Mutating a minibinder against flavodoxin

The target is flavodoxin from Salinivirgaceae.

Target sequence: MNTTGIFYAPKGGSTEKIARKIHQHLPSAALKSVPEASVDDMMHYDNLILGIATIGKETWNQEIKKSGWDLVMPHIDKADFTGKKVAIFGLGDSVTYDLHFVDAVGILGQKLRERGAELVGFTDTKDYNFRESKAIEGDQFMGLPIDEDFEEEKTDERIDQWVKDLTKKMS

Starting binder: SAEKQKRLDDLRADLEYAQDMLHRLPDIYVENARLRAAARGRGDGAETDKTSDLMRRILRVMRKTRVLIGDLKIQIAEVERQ

Predicted starting complex, target first:
Amino acid sequence: MNTTGIFYAPKGGSTEKIARKIHQHLPSAALKSVPEASVDDMMHYDNLILGIATIGKETWNQEIKKSGWDLVMPHIDKADFTGKKVAIFGLGDSVTYDLHFVDAVGILGQKLRERGAELVGFTDTKDYNFRESKAIEGDQFMGLPIDEDFEEEKTDERIDQWVKDLTKKMS
Amino acid sequence: SAEKQKRLDDLRADLEYAQDMLHRLPDIYVENARLRAAARGRGDGAETDKTSDLMRRILRVMRKTRVLIGDLKIQIAEVERQ
Repeated sequence: MNTTGIFYAPKGGSTEKIARKIHQHLPSAALKSVPEASVDDMMHYDNLILGIATIGKETWNQEIKKSGWDLVMPHIDKADFTGKKVAIFGLGDSVTYDLHFVDAVGILGQKLRERGAELVGFTDTKDYNFRESKAIEGDQFMGLPIDEDFEEEKTDERIDQWVKDLTKKMS
Repeated sequence: SAEKQKRLDDLRADLEYAQDMLHRLPDIYVENARLRAAARGRGDGAETDKTSDLMRRILRVMRKTRVLIGDLKIQIAEVERQ
């Protein structure tokens, strides 16, 4: 069982753009937006790739409010993700919001881990410049940070390497 | 409609975010100018180059953000007419 679903929010921006690029590397995966797709839809897949945006400088509630993840979060808090491998990618701005770089990746990742998920797809922090992030565990991010504002030229290589690493771990 | 209101809410959030970026970036530019001057004073060519590159990127992002703000205002006005 190695079915994969890509779930992202919000639609219509950089997060969707990155989700579609990842899907190009994994064409057999489902590609769905949140909240149009539900947590019940996520339960159909062995592997989940989740996309979220860190919208700014504020608390978790403001950081996820635009993303659409705020609408499904109460359902995630009640669901059981045991047996699933979950990888998270996140849009952030490492310059303008360097004290909150991809915080939403860390917040979502921790909630999923609390619900039994096995997080995969951690990224080394060495290639990034920022000050603080809630997405850090040791010397790694709990997912893949993407900066389409200040490091757009690095996006394709970051996605390519990340997906190659994921296919090894999402067996 | 709920779909129209959702789109307006998203566009307005995008506009607020873009306006906040443009508000913050000039101070970040000035701070990097200070860091560059200090790096030059101690002969740190690598740090001087890094801060110079970042300052150029900040100006580019500020230009793009000003354009984006204009575009968002047009889109909001168009959706409001629907």

All structures and outcomes here are computed, and none rests on a binding measurement.

Round 1. R57I replaces a binder arginine in helix 2 that forms a salt bridge with target E153 and hydrogen-bonds to the backbone of target F150. Following R57I, the target is predicted to be bound far less well than by the starting design. No reliable binding mode emerges, probably because isoleucine can supply neither polar interaction.

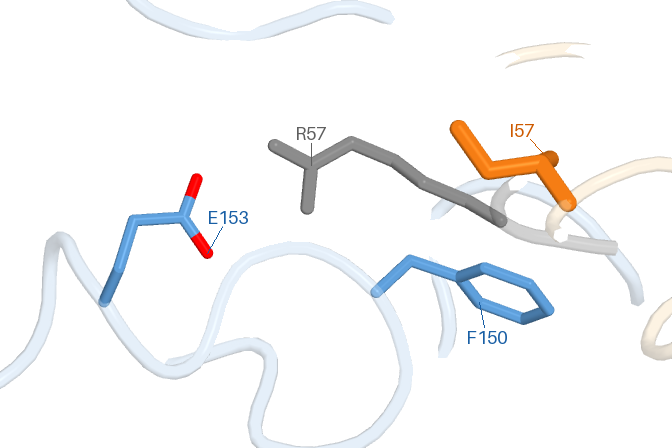
R57I beside target F150 and E153, with the old side chain gray, the new one orange and target residues blue. Here and below, any dashes link polar atoms that lie close in one sampled model; some don't hold up in repeat predictions, and the text doesn't count them.

Round 2. M21N+R24S+L25V+V61L changes binder helix 1, where M21, R24 and L25 rest on target T96 and, between them, K57, Y97 and F150. In helix 2, V61 meets target F150. Under these mutations, predicted affinity drops sharply. The binder has no dependable placement. Shorter side chains may leave T96 uncovered, but the individual effects cannot be separated.

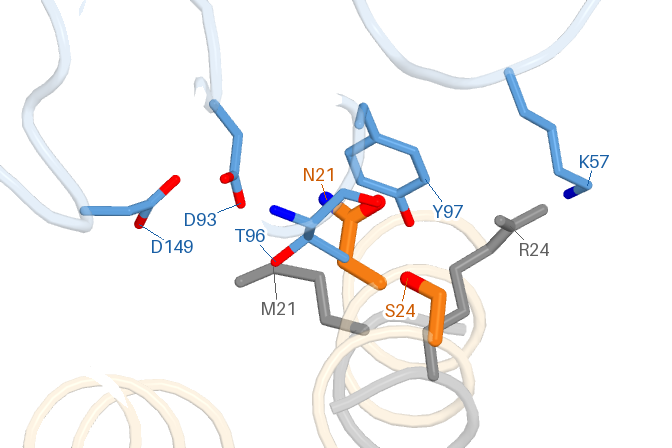
M21N and R24S, overlaid on the earlier pose, near target K57, T96 and Y97.

Round 3. Y17W enlarges a helix 1 residue lying against target I55 and Y97. For predicted binding, Y17W is strongly detrimental. The model cannot place the binder with confidence, which suggests that the indole is too bulky for this site.

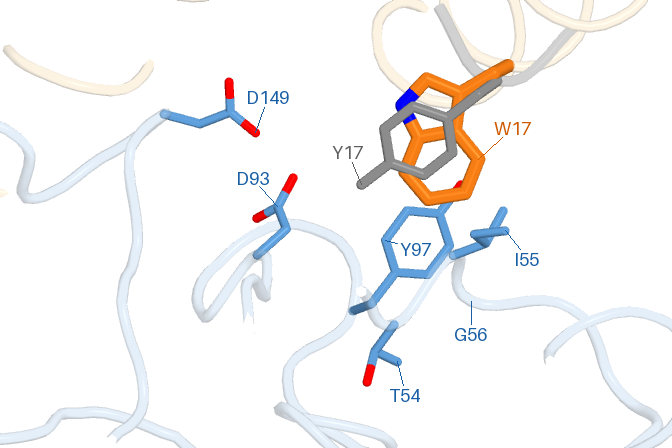
Y17W near target I55, G56 and Y97.

Round 4. R57S returns to the binder arginine that engages target E153 and the F150 backbone. Following R57S, binding is expected to be much weaker than in the current lead, still the starting design. The complex is again uncertain. Serine is polar but short and uncharged, so polarity alone seems insufficient here.

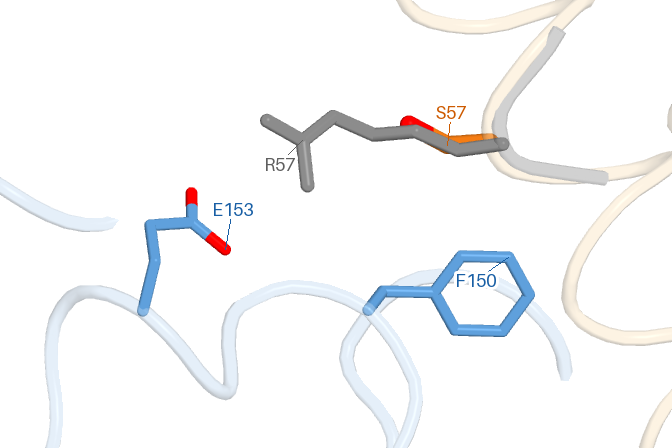
R57S, overlaid on the earlier pose, near target F150 and E153.

Round 5. D14L+L25N+K50E+K64E spans both binder helices. D14 has no steady partner, L25 contacts target T96 and F150, and K50 and K64 graze target N129 and E152, respectively. Under this set, computed affinity falls steeply. No trustworthy complex results. Lost leucine packing or added negative charge near an acidic surface could be responsible, though neither is isolated.

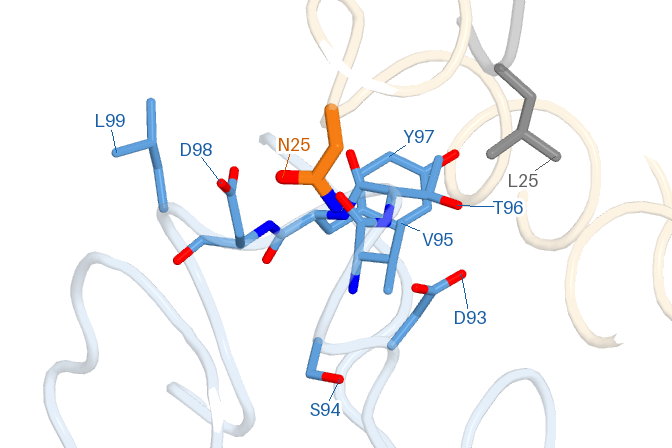
L25N, overlaid on the earlier pose, near target V95, T96 and Y97.

Round 6. Y17M+R24M+L54H+R57K alters binder residues that touch target I55 and Y97 (Y17), K57, T96 and Y97 (R24), V95 (L54), and F150 and E153 (R57). For modelled binding, the combination is highly detrimental. With no credible pose to inspect, the loss cannot be assigned to any one mutation.

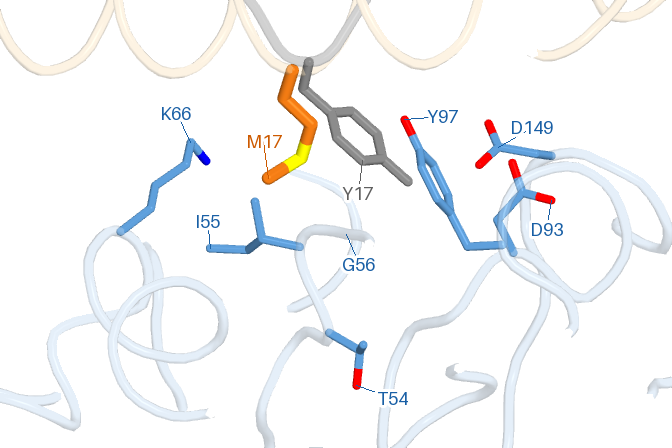
Y17M, overlaid on the earlier pose, near target I55 and Y97.

Round 7. A13F puts an aromatic ring on helix 1, where alanine touches target K66. Following A13F, the target is predicted to be bound better than by the current lead. F13 reaches target I55 as well as K66, and binder K50 gains a hydrogen bond to target N129. The ring probably covers nonpolar surface that alanine leaves open. This variant becomes the current lead.

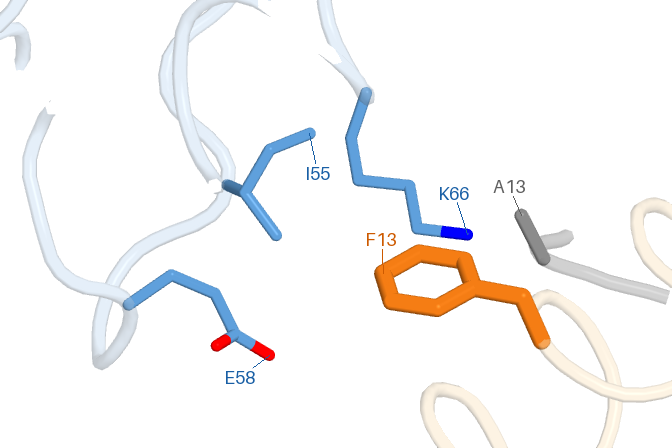
A13F near target I55, E58 and K66.

Round 8. R24D reverses the charge of a helix 1 residue that lies across target T96 and Y97. Under R24D, predicted affinity goes down steeply. D24 only brushes T96. Binder D20 and M21 also lose their contacts with Y97, and binder L25 leaves T96. Arginine's long side chain likely helps seat this whole stretch against the target loop.

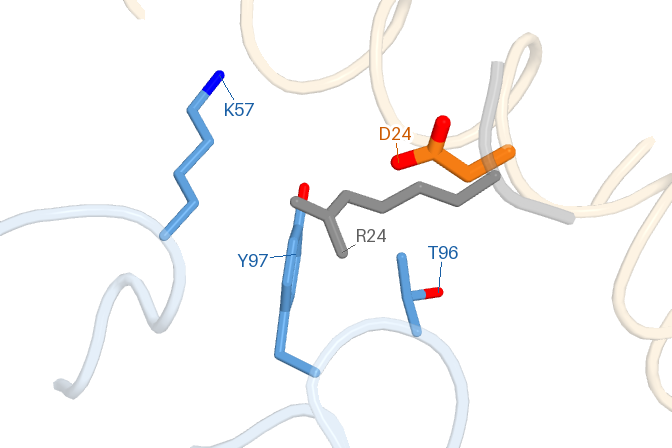
R24D near target K57, T96 and Y97.

Round 9. D20Y+R24N+L25D+K50L replaces binder D20, which pairs with target K57 and hydrogen-bonds to Y97, along with R24 (on target T96 and Y97), L25 (on T96 and F150) and K50 (bonded to N129). For predicted binding, this set is severely detrimental. The binder's position is unresolved, plausibly because salt bridging and packing are disrupted together.

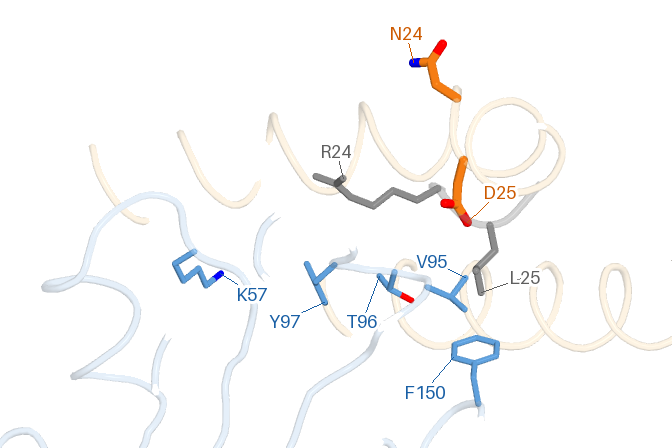
L25D and R24N near target T96, Y97 and F150.

Round 10. Y17V+M21R+D27G+R57K changes binder Y17 (against target I55 and Y97), M21 (against T96 and Y97), D27 (without a steady partner) and R57 (bonded to F150 and E153). Following these mutations, binding is predicted to be stronger than in the current lead. R21 forms salt bridges with target D93 and D149 while still touching T96. V17 keeps I55, G27 stays unengaged, and binder K57 preserves arginine's polar interactions while leaning on F150. Binder D10 and D14 now engage target K66, and F13 reaches target E58, although binder L25, I28 and I58 give up some packing. Charge pairing by R21 is a plausible contributor, but no variant isolates it. The whole set joins A13F in the current lead.

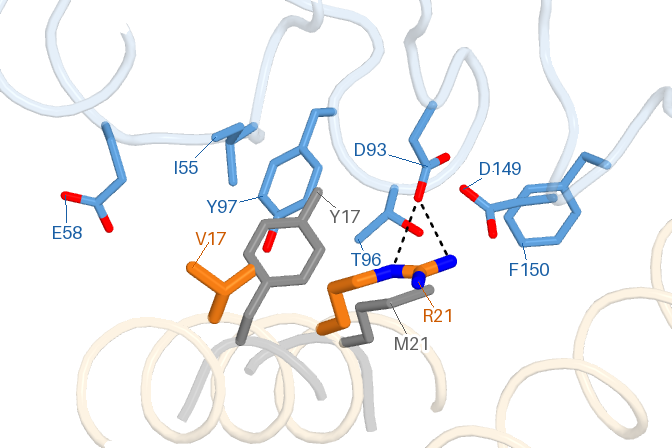
M21R and Y17V near target I55, D93, T96, Y97 and D149.

Round 11. K50W replaces a helix 2 lysine that now only grazes target N129. Under K50W, predicted affinity holds steady. Tryptophan makes equally slight contact, suggesting a peripheral position. The mutation is not kept.

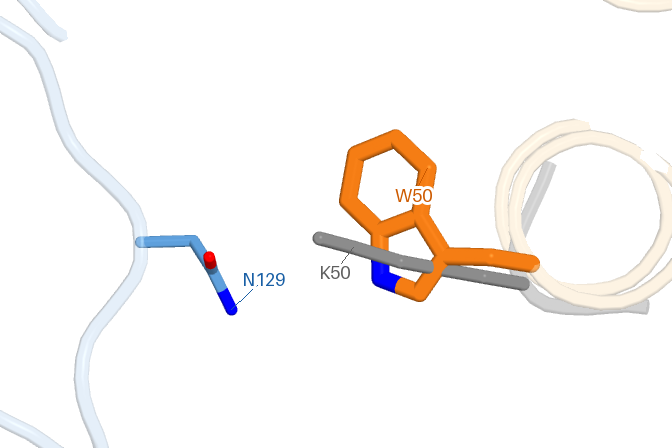
K50W near target N129.

Round 12. F13Y adds a hydroxyl to the helix 1 ring that contacts target I55, E58 and K66. For computed binding, F13Y is about neutral. Y13 retains only K66, while binder E16 comes to rest against target K57, perhaps offsetting the loss. The current lead keeps F13.

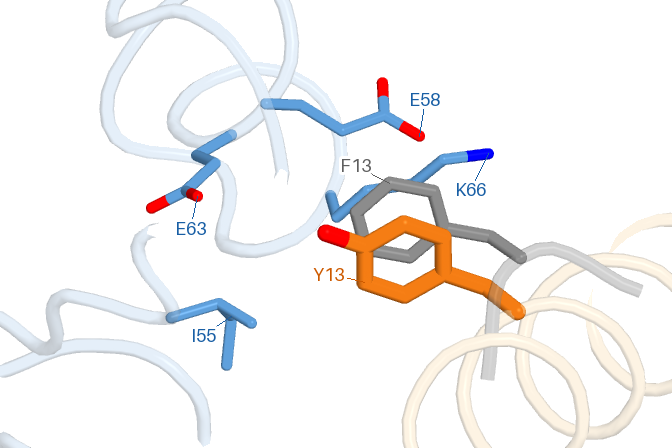
F13Y near target I55, E58, E63 and K66.

Round 13. D10I+R24Q+K57Y+V61I changes binder D10, which has a backbone hydrogen bond with target K66, R24 on target T96 and Y97, K57 at target F150 and E153, and V61 on F150. Following this set, predicted binding is far weaker than in the current lead. I10 disengages, Q24 keeps only T96, and Y57 touches F150 without the hydrogen bond or salt bridge. I61 adds contact with target D149. The losses at 24 and 57 are likely causes, given the earlier single mutations.

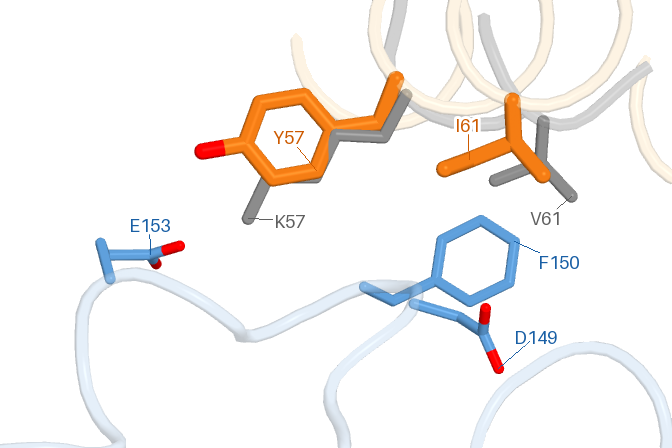
K57Y and V61I near target D149, F150 and E153.

Round 14. R24N puts a short, neutral amide in place of the binder arginine covering target T96 and Y97. Under R24N, modelled affinity goes down. N24 scarcely reaches either residue. The setback needs no negative charge, which supports a role for length, though arginine's positive charge may also matter.

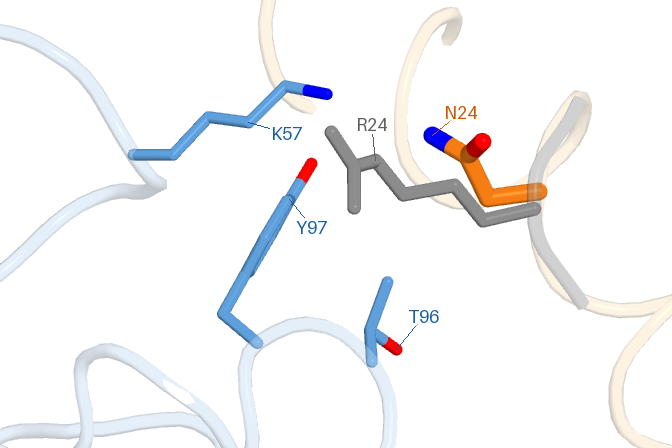
R24N near target K57, T96 and Y97.

Round 15. D10N+V17I+L25F+I58V alters binder residues that meet target K66, I55, T96 and F150, respectively. For predicted binding, the set is detrimental. N10 and V58 keep only faint contact with their partners, I17 adds target K57, and F25 moves from T96 to F150. Binder R60 gains a hydrogen bond to the target D149 backbone. The losses may outweigh the gains, but the contacts single out no cause.

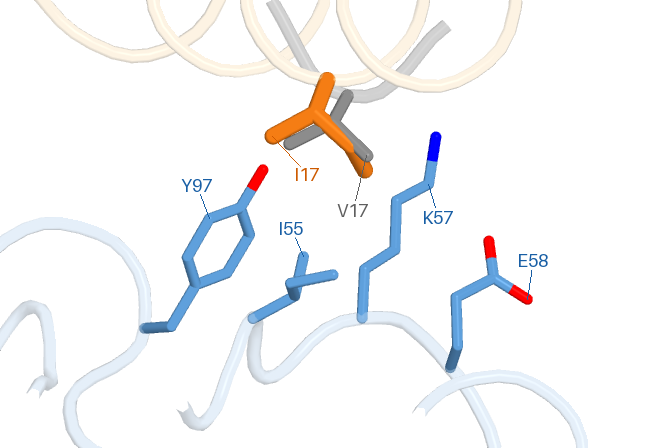
V17I near target I55, K57, E58 and Y97.

Round 16. K50E reverses the charge of the helix 2 lysine that brushes target N129. Following K50E, the target is expected to be bound about as well as by the current lead. E50 has no steady partner, again suggesting that this position contributes little. K50 stays.

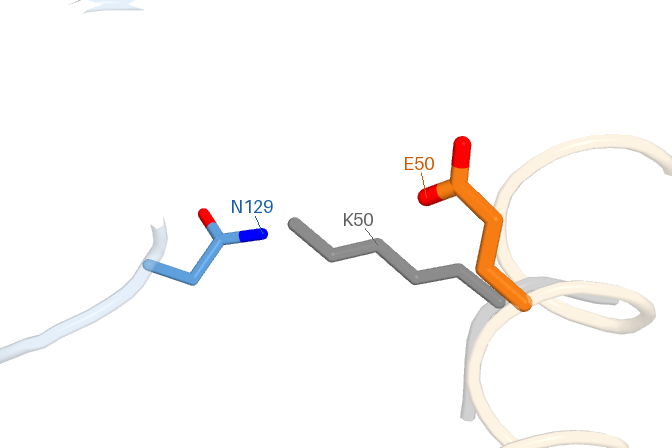
K50E near target N129.

Round 17. D20N neutralizes the helix 1 aspartate that lies against target K57, forms a salt bridge with it and hydrogen-bonds to target Y97. Under D20N, predicted affinity falls sharply. N20 keeps only the bond to Y97, and binder F13 loses target E58. New contacts from binder R21 to target D149, R24 to the T96 backbone and I58 to V95 do not compensate. Since asparagine is nearly the same size, the missing charge is the likely cause.

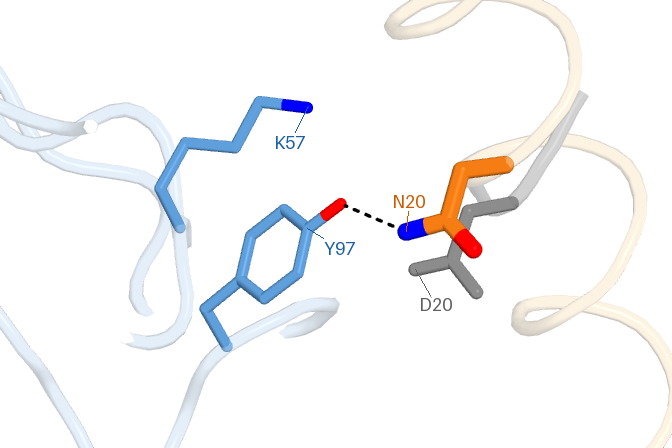
D20N near target K57 and Y97.

The best design is the lead from round 10, carrying A13F+Y17V+M21R+D27G+R57K. It has a confidently modelled interface and is predicted to bind far better than the starting design.

Final binder: SAEKQKRLDDLRFDLEVAQDRLHRLPGIYVENARLRAAARGRGDGAETDKTSDLMRKILRVMRKTRVLIGDLKIQIAEVERQ

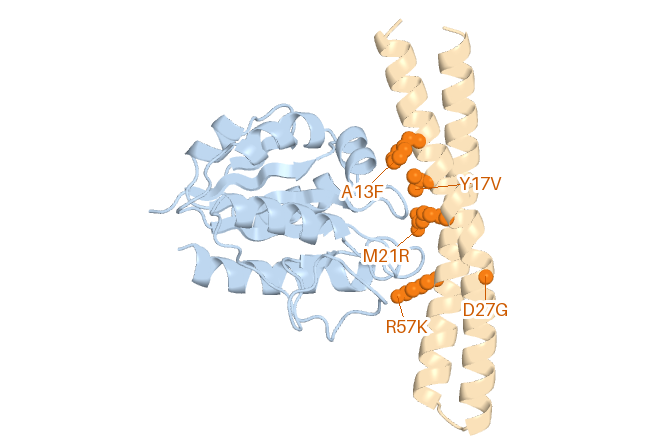
The final complex, with the target pale blue, the binder pale orange and the side chains that differ from the start as orange spheres.

The predictions favor a binder that covers the target's loops with nonpolar groups and matches the charges around them. In helix 1, that means an aromatic ring at 13 by target K66, aspartate at 20 for target K57 and Y97, and a long arginine at 24 across T96 and Y97. Valine at 17 against target I55 and arginine at 21 between target D93 and D149 are favored as part of a combination. In helix 2, position 57 suits a long, positive side chain that reaches target E153 and the F150 backbone. Binder L25, I28, L54, I58 and V61 supply nonpolar contact with target V95, T96 and F150, though none is tested alone, while position 50 tolerates quite different side chains. The predictions argue against tryptophan at 17, removing the charge at 20 or 57, and shortening the side chain at 24.